# Side-chain swaps in a minibinder against an Rhs protein

The target was the bacterial type IV secretion protein Rhs, possibly just one domain of it.

Target sequence: MKGGGNLSKPTISDPKLQNIVNDLYKGVANPNRIGTGTTADAIRNELLTGQSTSGRFHITKGQEYSRALEKWLNKIPNASYQDRLAAQSLLDDLKNALGVK

Starting binder, 93 residues: DLSRAVARFSKRARRVIAKIKSPDEKIEAGVRLLRKSELPHLFAPSLYSIVTRPGNGLSSSDKRRLKRRIRRVLIEKGASENQIEHFERLTAQ

The site on the target included a helix carrying R44, L47 and L48, a patch around F57, I59 and T60, and the chain's end from N96 to K101. It offered both hydrophobic side chains and backbone groups available for hydrogen bonding, and the binder met it with helices 1, 3 and 5.

Nothing was measured in a laboratory: every structure and outcome was computed. Each mutant was compared with the parent, meaning the best design up to that point.

## A7L and L90R

Together, A7L and L90R greatly weakened the predicted interaction. In the parent, A7 in helix 1 rested against target F57, and L90 in helix 5 against target R44 and L47. The mutant could not be placed reliably on the target. An arginine near target R44 may have brought charge repulsion, but the swaps could not be judged separately. Both were dropped.

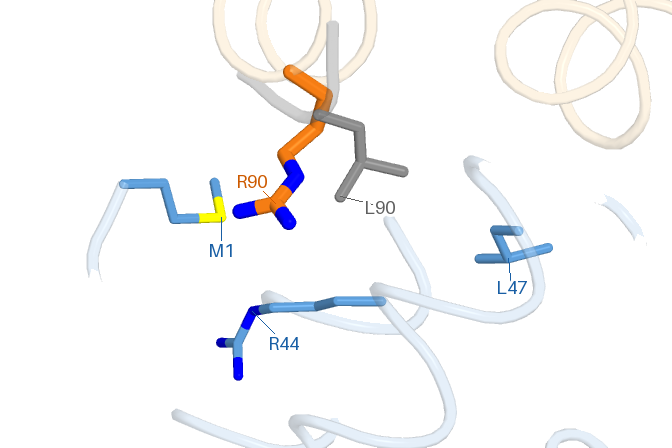
L90R overlaid on the parent's pose, with the old side chain gray, the new one orange, and target M1, R44 and L47 blue. These views use one predicted model apiece and draw its polar contacts as dashes; the discussion ignores those that don't recur across predictions.

## A7Y and R14K

A7Y with R14K versus the parent was about a tie in predicted binding. Tyrosine lay against target F57, as alanine had. Further along helix 1, R14 had hydrogen-bonded to the backbone of target T49 and G50, whereas lysine only grazed target T49 and Q51. Binder D1 and S3 also lost their bonds to target T60. These bonds were apparently dispensable here, or their loss was offset. The parent stayed.

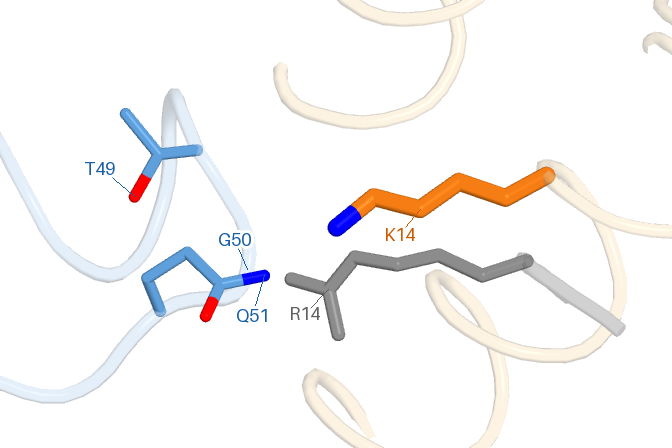
R14K beside target T49, G50 and Q51.

## Q93L

With Q93L, predicted binding improved over the parent. The binder's last residue had brushed target L48 as glutamine and made no lasting contact as leucine, while binder S49 lost its packing against target L48. The contacts did not explain the gain. This mutant became the parent.

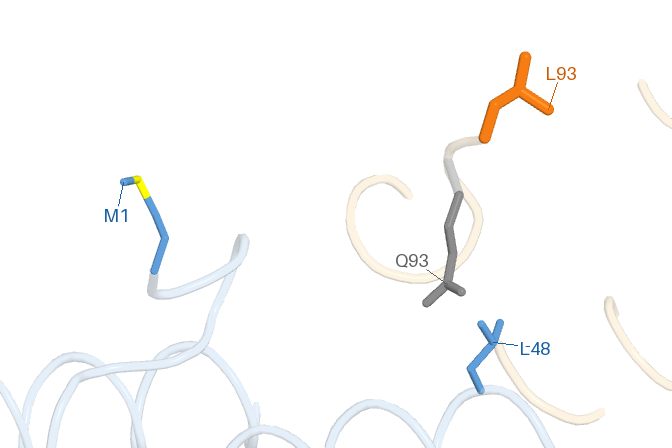
Q93L with target M1 and L48.

## S3D

With S3D introduced, the predicted affinity fell sharply. S3 in helix 1 had touched target F57 and hydrogen-bonded to target T60 and the backbone of I59 and T60. No dependable arrangement emerged for the mutant, leaving the cause unclear. The parent kept its serine.

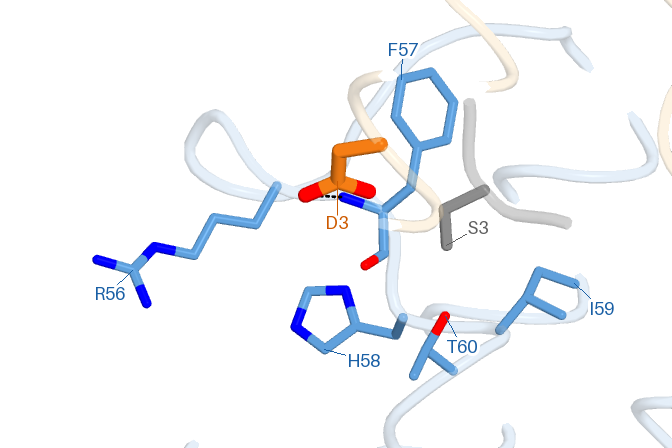
S3D near target F57, H58, I59 and T60.

## L42P and N82D

Modelled binding after L42P and N82D was far worse than the parent's. L42 in helix 3 had leaned on target L47, while N82 in helix 5 bonded to the backbone of target G99 and lay against K101. The mutant's position was uncertain. Proline may have distorted the helix, or aspartate, lacking asparagine's amide donor, may have broken the bond. Neither swap was kept.

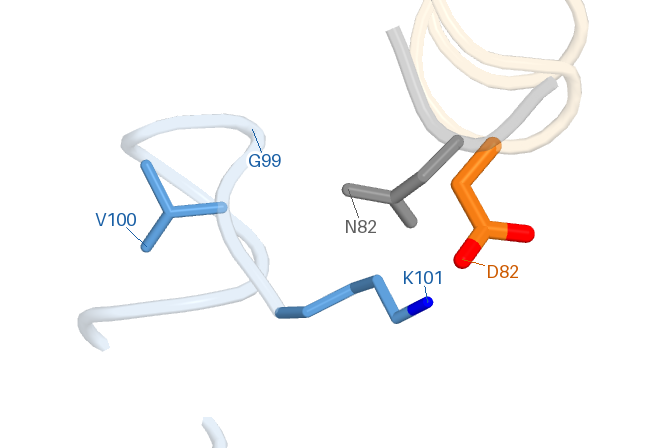
N82D overlaid on the parent's pose, near target G99, V100 and K101.

## S46Y

In the S46Y mutant, the computed interaction was much weakened. S46 in helix 3 had shared a backbone-to-backbone hydrogen bond with target L47, and the mutant gave no trustworthy complex. Such a bond needs no particular side chain, so the old contact did not explain the loss. The swap was discarded.

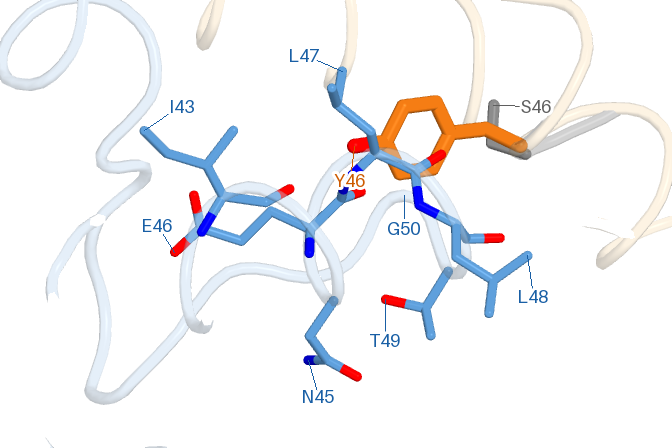
S46Y overlaid on the parent's pose, near target E46 through G50.

## V6F

V6F left the predicted strength of the interaction about where it was. Valine in helix 1 had touched target F57 and I59, and the larger ring also reached target E46, L47 and G50. Binder S3 gained a backbone bond to target T60, but binder S10 and P45 lost contact with target G50 and L48, respectively. Gains and losses may have cancelled, and the parent stayed.

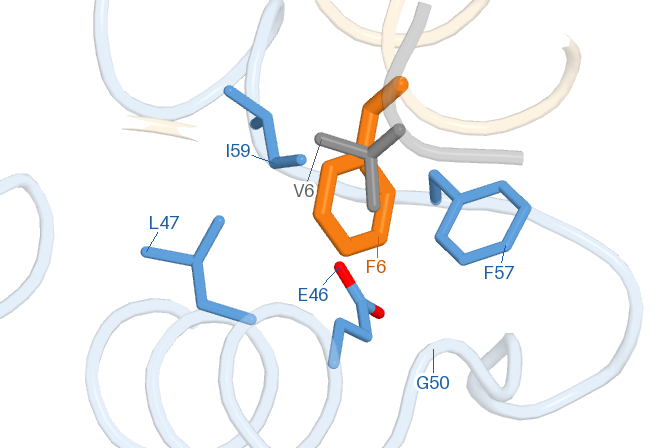
V6F among target E46, L47, G50, F57 and I59.

## L2A and H86N

Against L2A with H86N, the parent held a large advantage in predicted binding. L2 in helix 1 had covered target I59 and Q63. H86 in helix 5 had bonded to the backbone of target A97 and nestled against L98 and G99. The mutant found no convincing fit, perhaps because shorter side chains loosened both patches at once. Both swaps were dropped.

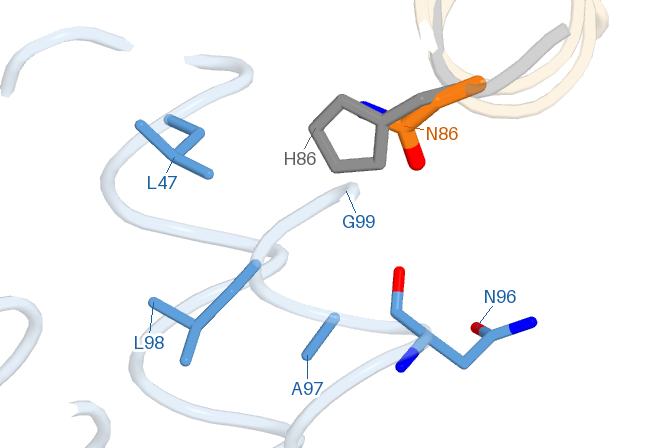
H86N overlaid on the parent's pose, near target L47 and N96 through G99.

## S3D and V6F

With S3D and V6F combined, modelled binding improved over the parent. D3 kept serine's contacts with target F57, I59 and T60, adding packing and a bond from its own backbone to T60. F6 again spread from target F57 and I59 to E46, L47 and G50. Binder S10, P45 and N82 lost packing against target G50, L48 and K101, respectively.

On this same parent, S3D alone had been very harmful and V6F alone neutral, so the gain belonged to the pair. The ring may have seated helix 1 so that aspartate could accept hydrogen bonds at the start of a target helix, where negative charge is often favorable. Both swaps joined Q93L in the new parent.

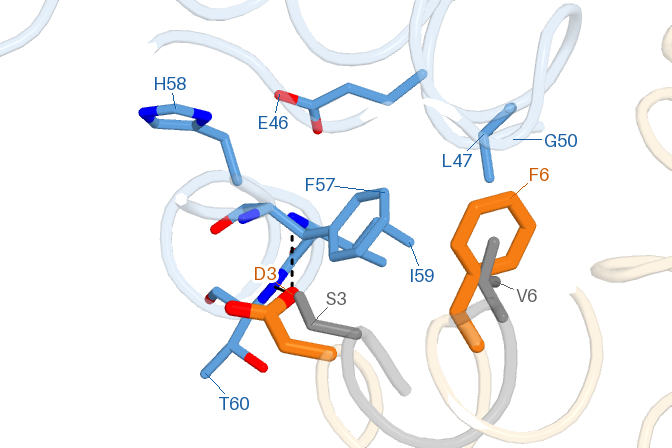
S3D and V6F with target E46, L47, G50 and F57 through T60.

## D3M and S49L

Once D3M and S49L were introduced, the expected affinity dropped steeply. D3 had hydrogen-bonded to target I59 and T60, and S49 in helix 3 to the backbone of target L48. The mutant had no reliable placement. Greasy side chains probably could not replace these polar links, though either swap might have been responsible. The parent stayed.

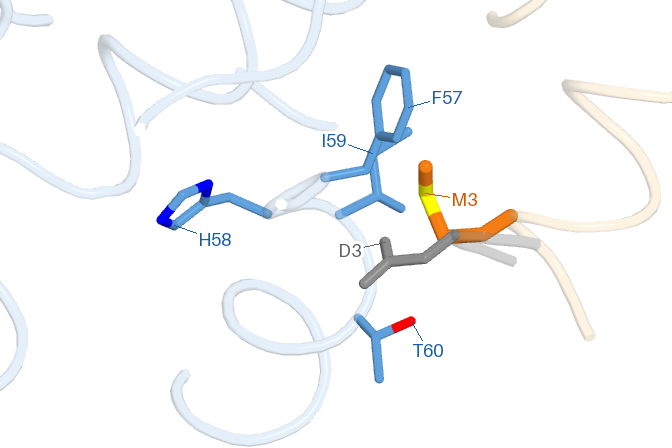
D3M beside target F57, H58, I59 and T60.

## L2A and S46D

Predicted binding after L2A and S46D was far poorer than the parent's. L2 had rested on target I59, and S46 had made its backbone bond with target L47. The new complex was too uncertain to read. Alanine may have removed useful hydrophobic surface, or aspartate may have been repelled by target E46. Neither was kept.

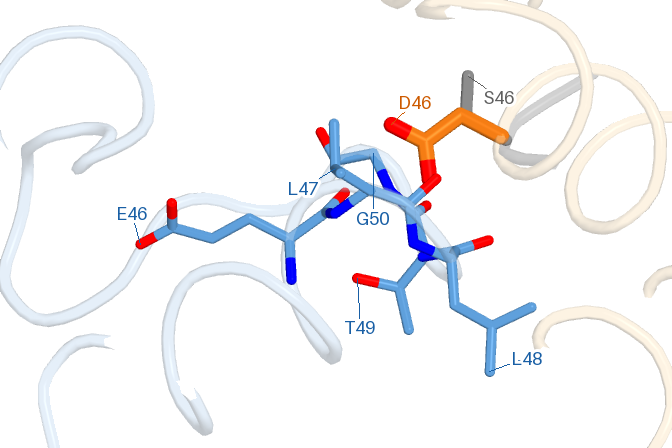
S46D overlaid on the parent's pose, near target E46 through G50.

## D1N and L93Q

In the mutant carrying D1N and L93Q, the predicted interaction was strengthened. At the binder's first position, aspartate had hydrogen-bonded to target T60, which asparagine only skimmed. Binder position 93 made no persistent contact before or after. The contacts offered no explanation, and although L93Q reversed a once helpful swap, D1N was not tested alone and could not take the credit. This mutant became the parent.

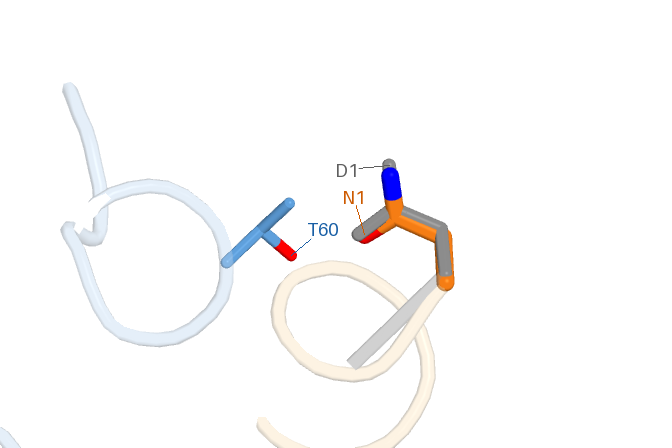
D1N beside target T60.

## F6L and L90K

F6L with L90K greatly weakened the modelled interaction. F6 had bridged target L47 and the F57 patch, and L90 had lain against target R44 and L47. No credible binding position emerged. Leucine may have been too small to replace the ring, or lysine unwelcome near the target's arginine. Both swaps were dropped.

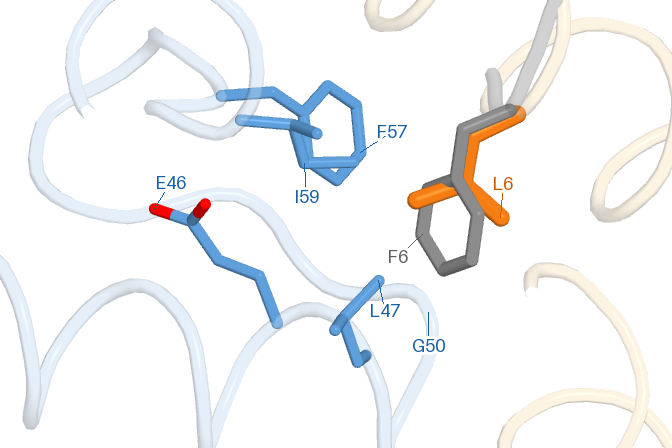
F6L overlaid on the parent's pose, among target E46, L47, G50, F57 and I59.

## S46Y on a different parent

S46Y versus this parent was roughly a draw in computed binding. Tyrosine kept the backbone bond with target L47 and lay across target T49 and G50. Binder L2 and D3 gained bonds to target T60, while binder N82 lost its bond to target G99. The same swap had been very costly earlier, so tolerance for the ring evidently depended on the rest of the binder. It was not carried forward.

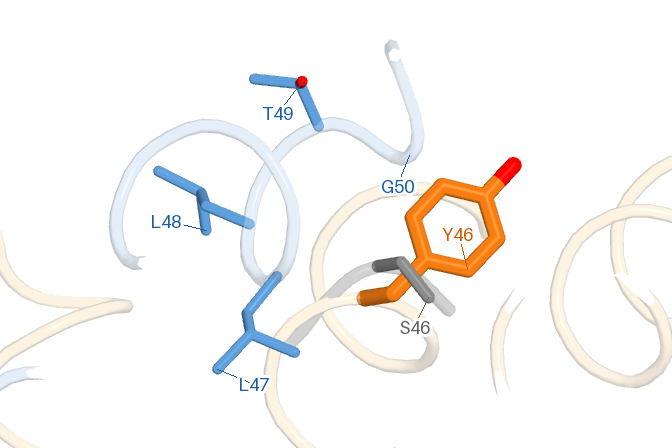
S46Y beside target L47, L48, T49 and G50.

## L90V

With L90V, predicted binding deteriorated severely. Leucine had reached target R44 and L47, whereas valine met target L48 instead, and a new bond from binder D3 to target T60 did not compensate. This single swap suggested that hydrophobicity was not enough: leucine's reach, or its greater ease in a helix, seemed to matter too. The parent kept L90.

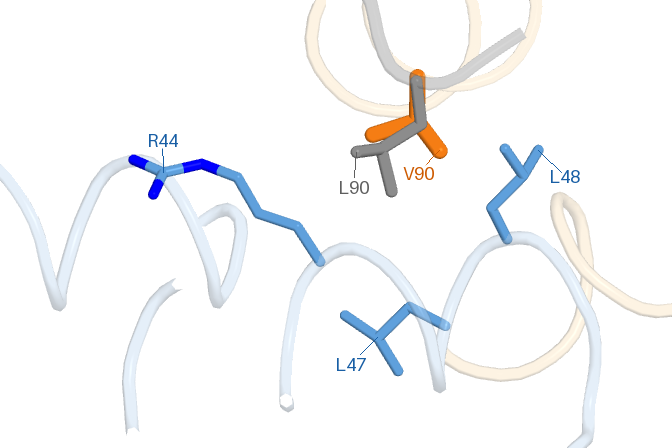
L90V with target R44, L47 and L48.

## A7Y and R89M

With A7Y and R89M introduced, the predicted affinity held about steady. Tyrosine again took over alanine's contact with target F57. In helix 5, methionine traded arginine's bond to the backbone of target N96 for packing against that residue, and binder D3 lost its packing against target T60. Both swapped positions appeared tolerant, but the parent stayed.

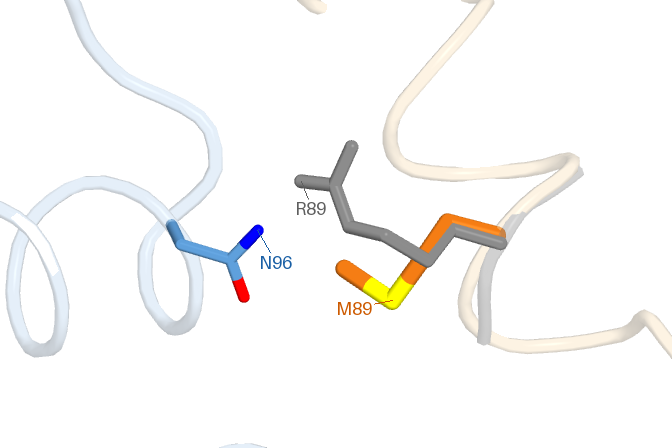
R89M beside target N96.

## The design carrying D1N, S3D and V6F

The best design differed from the start by D1N, S3D and V6F, position 93 having returned to glutamine. Its predicted binding was far better than the starting binder's, and its interface was modelled with confidence.

Final sequence: NLDRAFARFSKRARRVIAKIKSPDEKIEAGVRLLRKSELPHLFAPSLYSIVTRPGNGLSSSDKRRLKRRIRRVLIEKGASENQIEHFERLTAQ

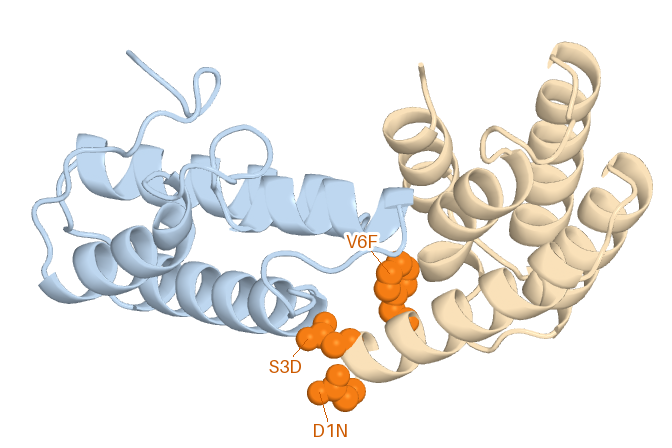
The final complex, with the target pale blue, the binder pale orange, and the D1N, S3D and V6F side chains as orange spheres.

## What this target wants from a binder

The predictions favored hydrophobic cover over target L47, F57 and I59, bordered by hydrogen bonds to the target's backbone. On the binder, the clearest preferences were leucine at 90 and phenylalanine at 6 paired with aspartate at 3. Binder L2 and L42 added hydrophobic contact, while polar S49, N82 and H86 bonded to the target's backbone. These looked worth keeping, though each was changed only alongside another swap.

Binder positions 7, 14 and 89 tolerated tyrosine, lysine and methionine, respectively, in the pairs tried, and serine was the safest choice at 46. The predictions argued against valine at 90 and against aspartate at 3 without the ring at 6. Less directly, they disfavored positive charge at 90, alanine at 2 and proline at 42. Because some effects changed with context, a swap was best judged afresh on each parent.